Biochemist: The target is Peptidase S24-like from Fibrobacter: MQKKDDELILSEAIRLVGEGVEVIFPVNGRSMRPFIEGGRDSVLLVKPVDVKPMDIVLARVIGGNYVVHRVLSIEDGCATLMGDGNLQGREICECKQIYAKVTHVVHPNGYKRSLYTPFIQFVQKLWVKFLPLRRYLLKLYRVYIRIRNF

The starting antibody Fv, numbered sequentially along each chain, is: VH: QVQLVESGGGVVRPGRSLRLSCAASGFDFYDYEMNWVRQAPGKGLEWVAYIKYDGSEIYYRDSVKGRFTISRDDSKNTLYLQMNSLRTEDTAVYYCAREGDPTYGGFGILNWMDVWGLGTTVTVSS VL: DIVMTQSPLSLSVTPGEPASISCRSSQSVALSDGNSYLDWYLQKPGHSPQLLIYLASNRFSGVPDRFSGSGSGTEYTLKISRVEAEDVGVYYCMQNLQHPYTFGQGTKLEIK

Predicted structure:
Amino acid sequence: MQKKDDELILSEAIRLVGEGVEVIFPVNGRSMRPFIEGGRDSVLLVKPVDVKPMDIVLARVIGGNYVVHRVLSIEDGCATLMGDGNLQGREICECKQIYAKVTHVVHPNGYKRSLYTPFIQFVQKLWVKFLPLRRYLLKLYRVYIRIRNF
Amino acid sequence: QVQLVESGGGVVRPGRSLRLSCAASGFDFYDYEMNWVRQAPGKGLEWVAYIKYDGSEIYYRDSVKGRFTISRDDSKNTLYLQMNSLRTEDTAVYYCAREGDPTYGGFGILNWMDVWGLGTTVTVSS
Amino acid sequence: DIVMTQSPLSLSVTPGEPASISCRSSQSVALSDGNSYLDWYLQKPGHSPQLLIYLASNRFSGVPDRFSGSGSGTEYTLKISRVEAEDVGVYYCMQNLQHPYTFGQGTKLEIK
Repeated sequence: MQKKDDELILSEAIRLVGEGVEVIFPVNGRSMRPFIEGGRDSVLLVKPVDVKPMDIVLARVIGGNYVVHRVLSIEDGCATLMGDGNLQGREICECKQIYAKVTHVVHPNGYKRSLYTPFIQFVQKLWVKFLPLRRYLLKLYRVYIRIRNF
Repeated sequence: QVQLVESGGGVVRPGRSLRLSCAASGFDFYDYEMNWVRQAPGKGLEWVAYIKYDGSEIYYRDSVKGRFTISRDDSKNTLYLQMNSLRTEDTAVYYCAREGDPTYGGFGILNWMDVWGLGTTVTVSS
Repeated sequence: DIVMTQSPLSLSVTPGEPASISCRSSQSVALSDGNSYLDWYLQKPGHSPQLLIYLASNRFSGVPDRFSGSGSGTEYTLKISRVEAEDVGVYYCMQNLQHPYTFGQGTKLEIK
């Protein structure tokens, strides 16, 4: 029952985005830490026009799952995706299976943080450039949020 | 090395209580959904309870609702099952199982039980 | 509750020969997202269950390619192309579309 409800909501969001409607959609999971905190944040979904490396997208990956992950590369009609918080593992999707682009992280209080301001883009590029260091930063981040949250 | 080890099983009379523990090591326990699954002697597998990674969603099979409580203590990397008002039909080996892949974000996150504990035996008899 | 029914409940196979186990659900475990929420587990004698197949057809890491899963809707099949001695045990299908998660009765595989 819960997966059926999630599938219906997701299908409607994808349909609306395909019609050019911007959709705020809740996300789960921790794979996009530190930039997106699943269970607390939502994302602003827009039509996936001119998707490029470094964009964060909603896509259906090979294996059947839907993810909100970062595009690392696009070759021959296929995109390679990464969750920013994933130390290992990459996903592949066909570009036609990219249903939306994420432009903002939406906080519980309604504040929208753009992912495309120069400072935030710079931080995102550093994260991707220095992937080996992120295991330490993610451990520190987990300790930080445990201390702060409660 | 990813590992789950259950403890707290034993022989008890009907109506008594037991608390099962499941100690996790080798992975970031707080990232994962957890389940209890049991197996009566000579019988098949039976799902018992589920708890989401952040504790915000908990589900039980109907036959244990109101008697069993699943909980987690992420500071100790430990999953618990408090079993009250035990019945003879609760006699089983109890497994804890890790569910999900915290590396996938988004929707309909998959929920296969990829790591299982060794099991702990609960016998309820008069 | 979704009832999962396996057949056969017991299977004796000559080493090197194929084996096939079916699992039928009382209602569809597939959604319009294209996923079937059905997993296969193997419990070897004296051991805990281990995952073989997730989402009906995906082999879990480290599972030999002689194992394959297929099916849709309410009917699913696990196939072993050439049974080996290490494949002995009890096979379970399970749906995880909705709580409560439910298992089939199990299929015991033995070597002749």

Structural biologist: Every structure and outcome here is a computer prediction, with nothing measured in a lab.

Biochemist: What happens with VH T103N and F107I, both in CDR-H3?

Structural biologist: VH Thr103 hydrogen-bonds through its backbone to target His69 and Asn86, while VH Phe107 rests against target Leu10, Phe25, Val27, Leu58 and Val68. Predicted affinity rises, making this variant the incumbent. In a shifted pose, VH Asn103 keeps the Asn86 bond, and VH Ile107 contacts target Phe25 and Leu58 while adding backbone bonds to Asn28 and Tyr66. A smaller hydrophobe may seat the loop better, though either mutation could be responsible.

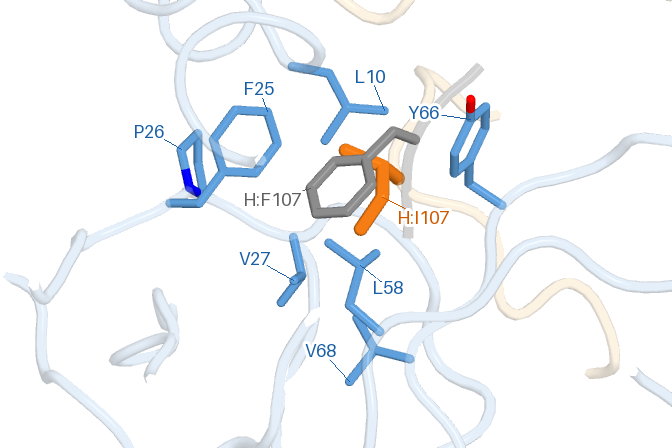
VH F107I, with the old side chain gray, the new one orange, and target residues including Phe25, Leu58 and Tyr66 blue. In every panel, a dashed line is a polar contact in that particular model; some don't hold up in repeat predictions, and the text doesn't count them.

Biochemist: And VH D31E with Y53D?

Structural biologist: VH Asp31, in CDR-H1, forms salt bridges with target Arg33 and Arg142. VH Tyr53, in CDR-H2, lies against target Arg30 and Ile145 and hydrogen-bonds to Glu37. The pair is expected to hurt. No reliable pose emerges, but charge alone seems insufficient near these arginines.

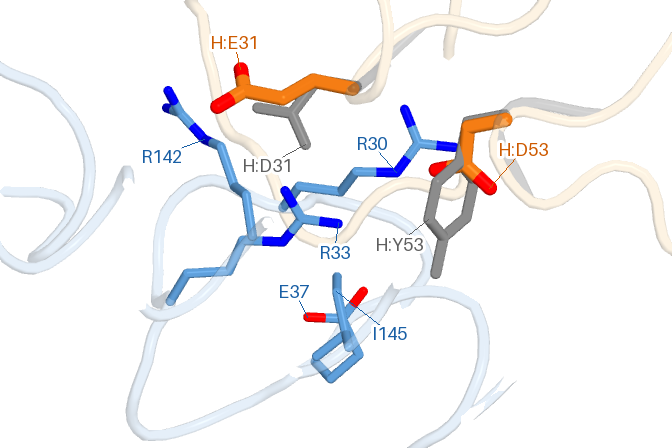
VH Y53D and D31E, overlaid on the earlier pose, near target Arg30, Arg33 and Arg142.

Biochemist: What if VH D31E comes with L110D?

Structural biologist: VH Leu110, in CDR-H3, leans on target Arg30, which also bonds to the VH Asp31 backbone. This variant is predicted to be damaging, and its placement is uncertain. The longer glutamate might misalign the salt bridges, or leucine's packing may be missed.

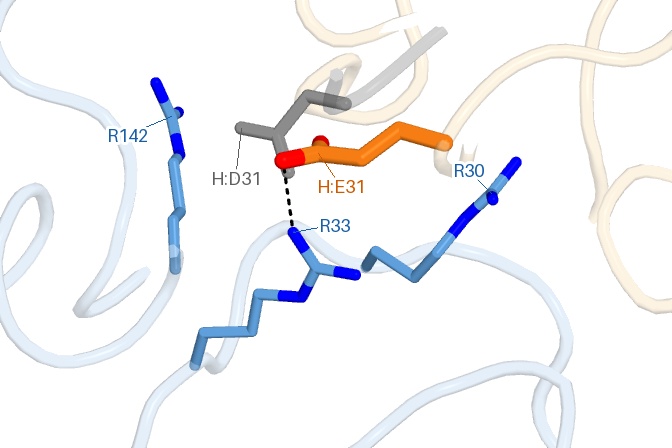
VH D31E beside target Arg30, Arg33 and Arg142.

Biochemist: How about VH D31S and Y104W?

Structural biologist: VH Asp31 supplies those salt bridges, and the VH Tyr104 backbone bonds to target Ser31. Predicted affinity falls sharply. Without a dependable pose, lost charge and added ring bulk are only possible explanations.

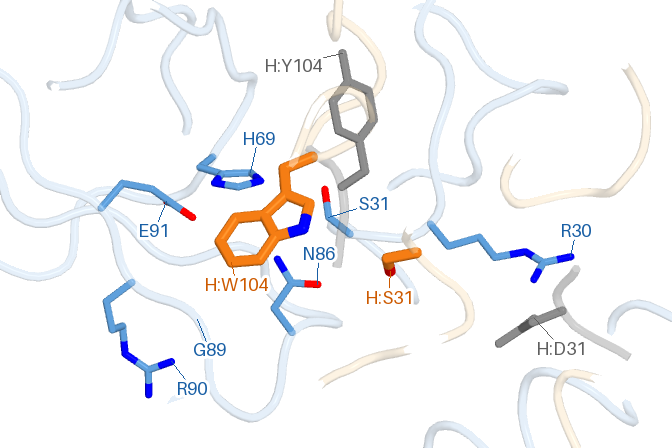
VH Y104W and D31S with target Arg30, Ser31, His69 and Asn86.

Biochemist: What do VH N103D and I107F do?

Structural biologist: VH Asn103 sits against target Asn86, and VH Ile107 against target Phe25 and Leu58. The modelled interface deteriorates greatly, leaving no trustworthy contacts. Phenylalanine fits in the starting design, so I suspect the new charge contributes, but the effects aren't separated.

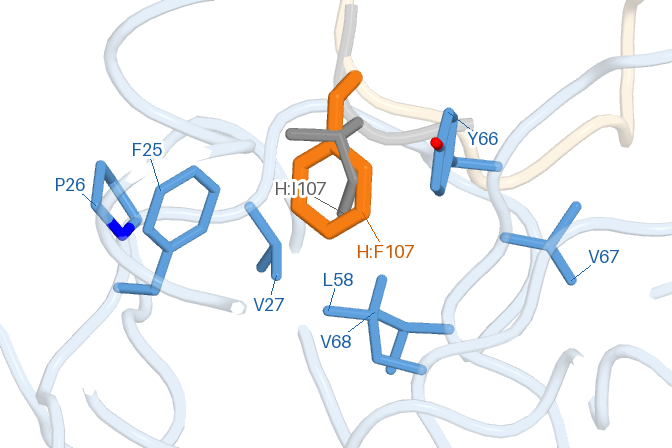
VH I107F among target Phe25, Leu58, Tyr66 and Val68.

Biochemist: And VH D31S, Y53S and G105R together?

Structural biologist: VH Asp31 and Tyr53 engage the target's arginines, while VH Gly105 pairs backbone to backbone with target Val68. These mutations are expected to hurt badly. The antibody can't be placed with confidence; plausibly, the serines give up too much charge and packing.

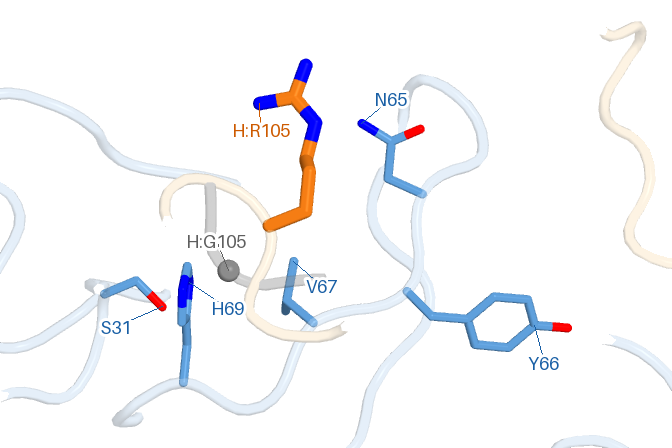
VH G105R near target Ser31, Asn65, Tyr66 and His69.

Biochemist: What about VH N103D with VL N58I?

Structural biologist: VH Asn103 contacts target Asn86, whereas VL Asn58, in CDR-L2, only grazes target Asn65. Predicted affinity falls, and the geometry is unresolved. Both variants with VH Asp103 lose ground, suggesting that an acid suits this spot poorly.

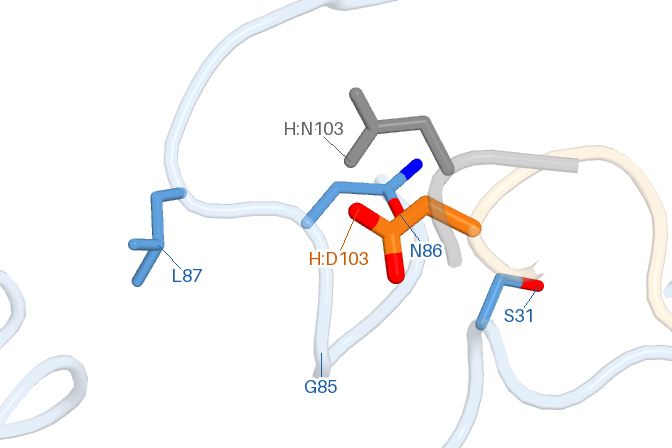
VH N103D beside target Ser31, Gly85, Asn86 and Leu87.

Biochemist: How do VH I109Q and VL Q98E fare?

Structural biologist: VH Ile109 rests on target Gln2, and VL Gln98, in CDR-L3, brushes target Met1. The pair is predicted to be advantageous and joins the incumbent. VH Gln109 now lies against target Asn28, VL Glu98 skims target Gln2, and VH Tyr104 gains a bond between its backbone and that of target Ser31. Glutamine may suit these polar surroundings, although neither mutation is tested alone.

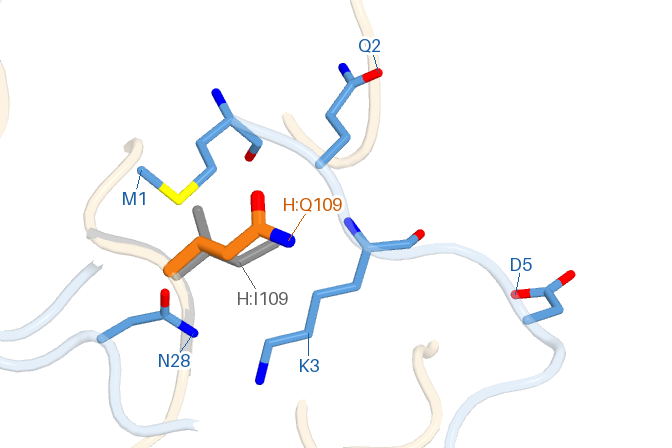
VH I109Q with target Gln2, Lys3 and Asn28.

Biochemist: What comes of VH Y104H, G105K and G108T?

Structural biologist: VH Tyr104 makes backbone bonds to target Arg30 and Ser31, as VH Gly105 does to target Val68. VH Gly108 hardly reaches target Asn28 and Gly29. The variant is predicted to be tolerated, with essentially no change, so the incumbent stays. The pose moves: VH His104 and Lys105 make only glancing contacts, VH Thr108 meets target Lys3, and VH Tyr30 gains bonds to target Arg30 and Arg33. Those gains may offset lost salt bridges to target Arg30 and Arg146.

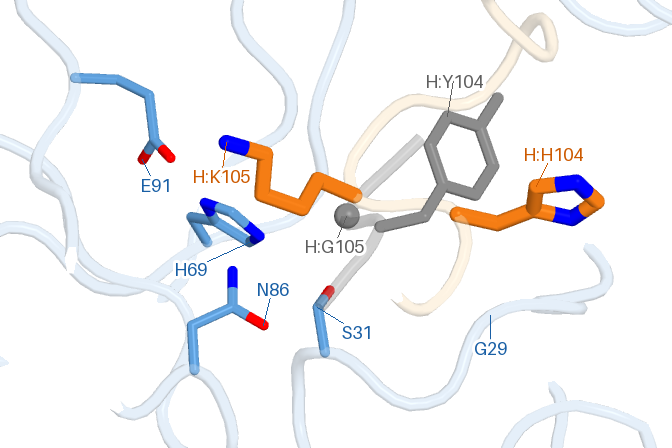
VH G105K and Y104H near target Gly29, Ser31, His69 and Glu91.

Biochemist: And VH Y30R, D31A and L110P?

Structural biologist: VH Tyr30 and Asp31 both contact target Arg142, while VH Leu110 now just skirts target Asn28 and Gly29. Predicted affinity drops steeply, with no credible pose. Removing an acid and adding a base could repel the target's arginines, and proline might distort CDR-H3.

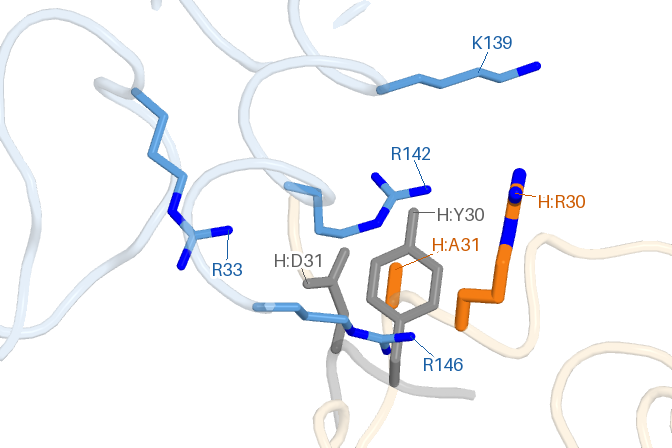
VH D31A and Y30R with target Arg33, Lys139, Arg142 and Arg146.

Biochemist: What about VH D54S and VL E98D?

Structural biologist: VH Asp54 lightly touches target Asn149, as VL Glu98 does target Gln2. This combination is predicted to be severely damaging. VH Ser54 has no consistent partner, VL Asp98 grazes target Met1, and VH Tyr104 trades its backbone bonds to target Arg30 and Ser31 for a bond to Asn65. That rearrangement may matter, but the mutated residues' own contacts don't explain the loss.

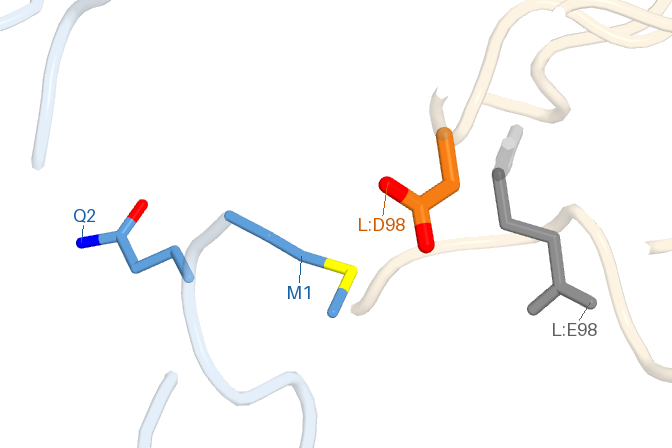
VL E98D beside target Met1 and Gln2.

Biochemist: How does VH D31P with N103E do?

Structural biologist: VH Asp31 bridges target Arg33 and Arg142, and VH Asn103 adjoins target Asn86. The modelled interface deteriorates markedly, and no pose is convincing. Proline removes the charge and may also strain CDR-H1.

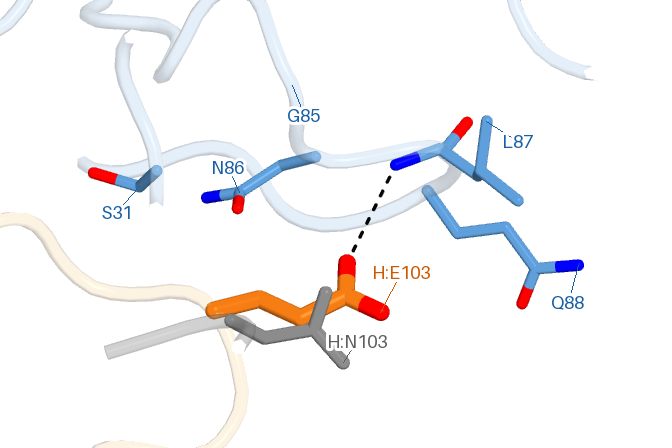
VH N103E near target Ser31, Asn86 and Gln88.

Biochemist: And VH D31V with N103E?

Structural biologist: The same contacts are at stake, and this too is expected to hurt greatly. The pose is again uncertain. Proline thus isn't required for the loss, which points toward the missing VH Asp31, the added VH Glu103, or both.

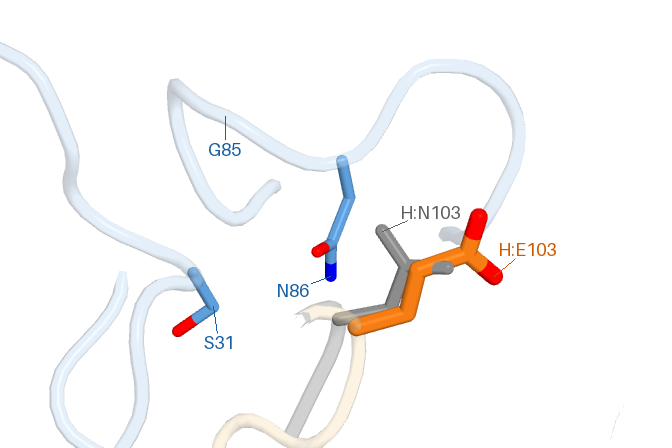
VH N103E with target Ser31, Gly85 and Asn86.

Biochemist: What happens with VH Y59L and G108I plus VL D33N?

Structural biologist: VH Tyr59 has no persistent contact, VH Gly108 brushes target Asn28 and Gly29, and VL Asp33, in CDR-L1, scarcely meets target Leu10. Predicted affinity rises substantially, and this becomes the incumbent. The pose shifts, with VH Ile108 nestling against target Lys3, Glu7 and Leu10. VL Asn33 bonds through its backbone to target Glu7 and Arg60 and contacts Tyr66, while VH Leu59 stays unengaged. Isoleucine plausibly covers helix surface that glycine leaves bare, though the mutations share the credit.

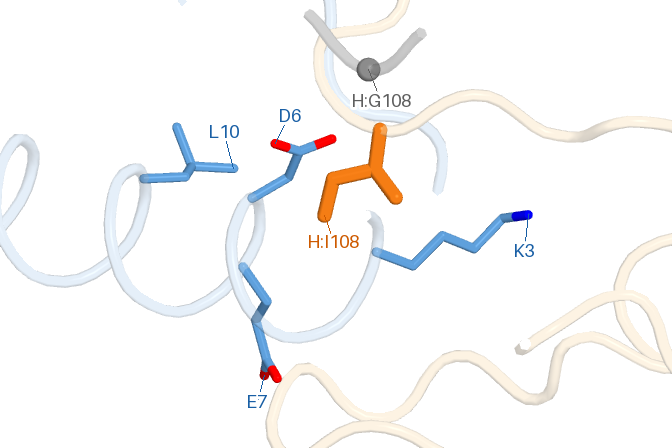
VH G108I against target Lys3, Asp6, Glu7 and Leu10.

Biochemist: How about VH G105Y and I108Y?

Structural biologist: The VH Gly105 backbone now bonds to target Ser31, and VH Ile108 covers that helix. The modelled interface deteriorates severely. VH Tyr105 loses the bond and only skims the target, while VH Tyr108 contacts target Asp6 and Leu10, giving up Lys3 and Glu7. Since lysine and threonine are tolerated here in an earlier variant, the rings may simply fit poorly.

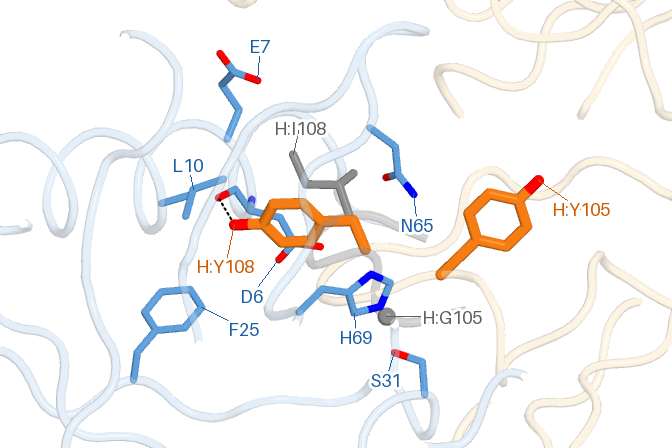
VH I108Y and G105Y with target Asp6, Leu10, Ser31 and Asn65.

Biochemist: And VH Y53D with VL N35W?

Structural biologist: VH Tyr53 lies on target Arg30 and bonds to the Gly38 backbone. VL Asn35 hydrogen-bonds to target Arg60 and the Gly64 backbone. Predicted affinity falls a long way. VH Asp53 gains a salt bridge to target Arg30, but VH Asp31 loses its bridge to target Arg33, and VL Trp35 rests on target Gly64 and Asn65 without asparagine's bonds. The new contacts probably fail to repay those losses.

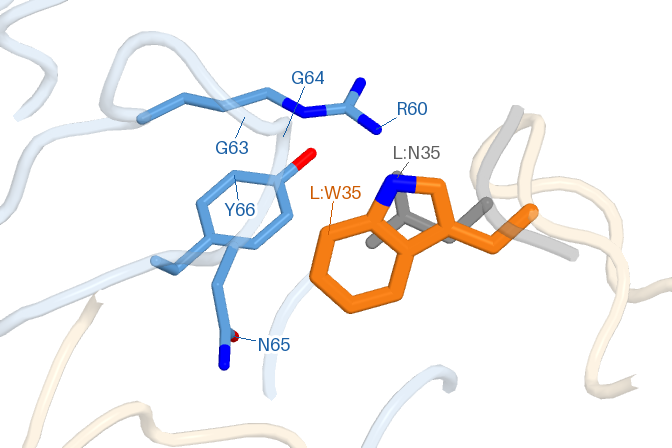
VL N35W near target Arg60, Gly64 and Asn65.

Biochemist: Which design is best overall?

Structural biologist: The incumbent, carrying VH Y59L, T103N, F107I, G108I and I109Q with VL D33N and Q98E. Its modelled interface is far better than the starting one, though predicted with only moderate confidence. Its sequence is: VH: QVQLVESGGGVVRPGRSLRLSCAASGFDFYDYEMNWVRQAPGKGLEWVAYIKYDGSEILYRDSVKGRFTISRDDSKNTLYLQMNSLRTEDTAVYYCAREGDPNYGGIIQLNWMDVWGLGTTVTVSS VL: DIVMTQSPLSLSVTPGEPASISCRSSQSVALSNGNSYLDWYLQKPGHSPQLLIYLASNRFSGVPDRFSGSGSGTEYTLKISRVEAEDVGVYYCMQNLEHPYTFGQGTKLEIK

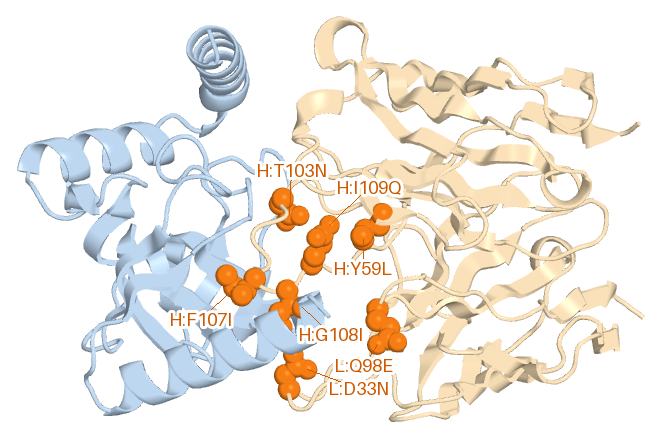
The final complex, with the target pale blue, the antibody pale orange and mutated side chains as orange spheres.

Biochemist: So what does this target want from a binder?

Structural biologist: The predictions favor branched hydrophobes in CDR-H3: VH Ile107 on the target patch around Phe25, Leu58 and Tyr66, and VH Ile108 on the target's N-terminal helix. They favor the short acid VH Asp31 facing target Arg33 and Arg142, with VH Asp28 and Glu33 adding salt bridges and the VH Tyr53 ring against target Arg30. Neutral amides appear to suit VH positions 103 and 109 and VL positions 33 and 35.

They disfavor replacing VH Asp31 or Tyr53, acids at VH 103, and large rings at VH 105, VH 108 or VL 35. Because every variant combines mutations, each of these preferences remains an inference.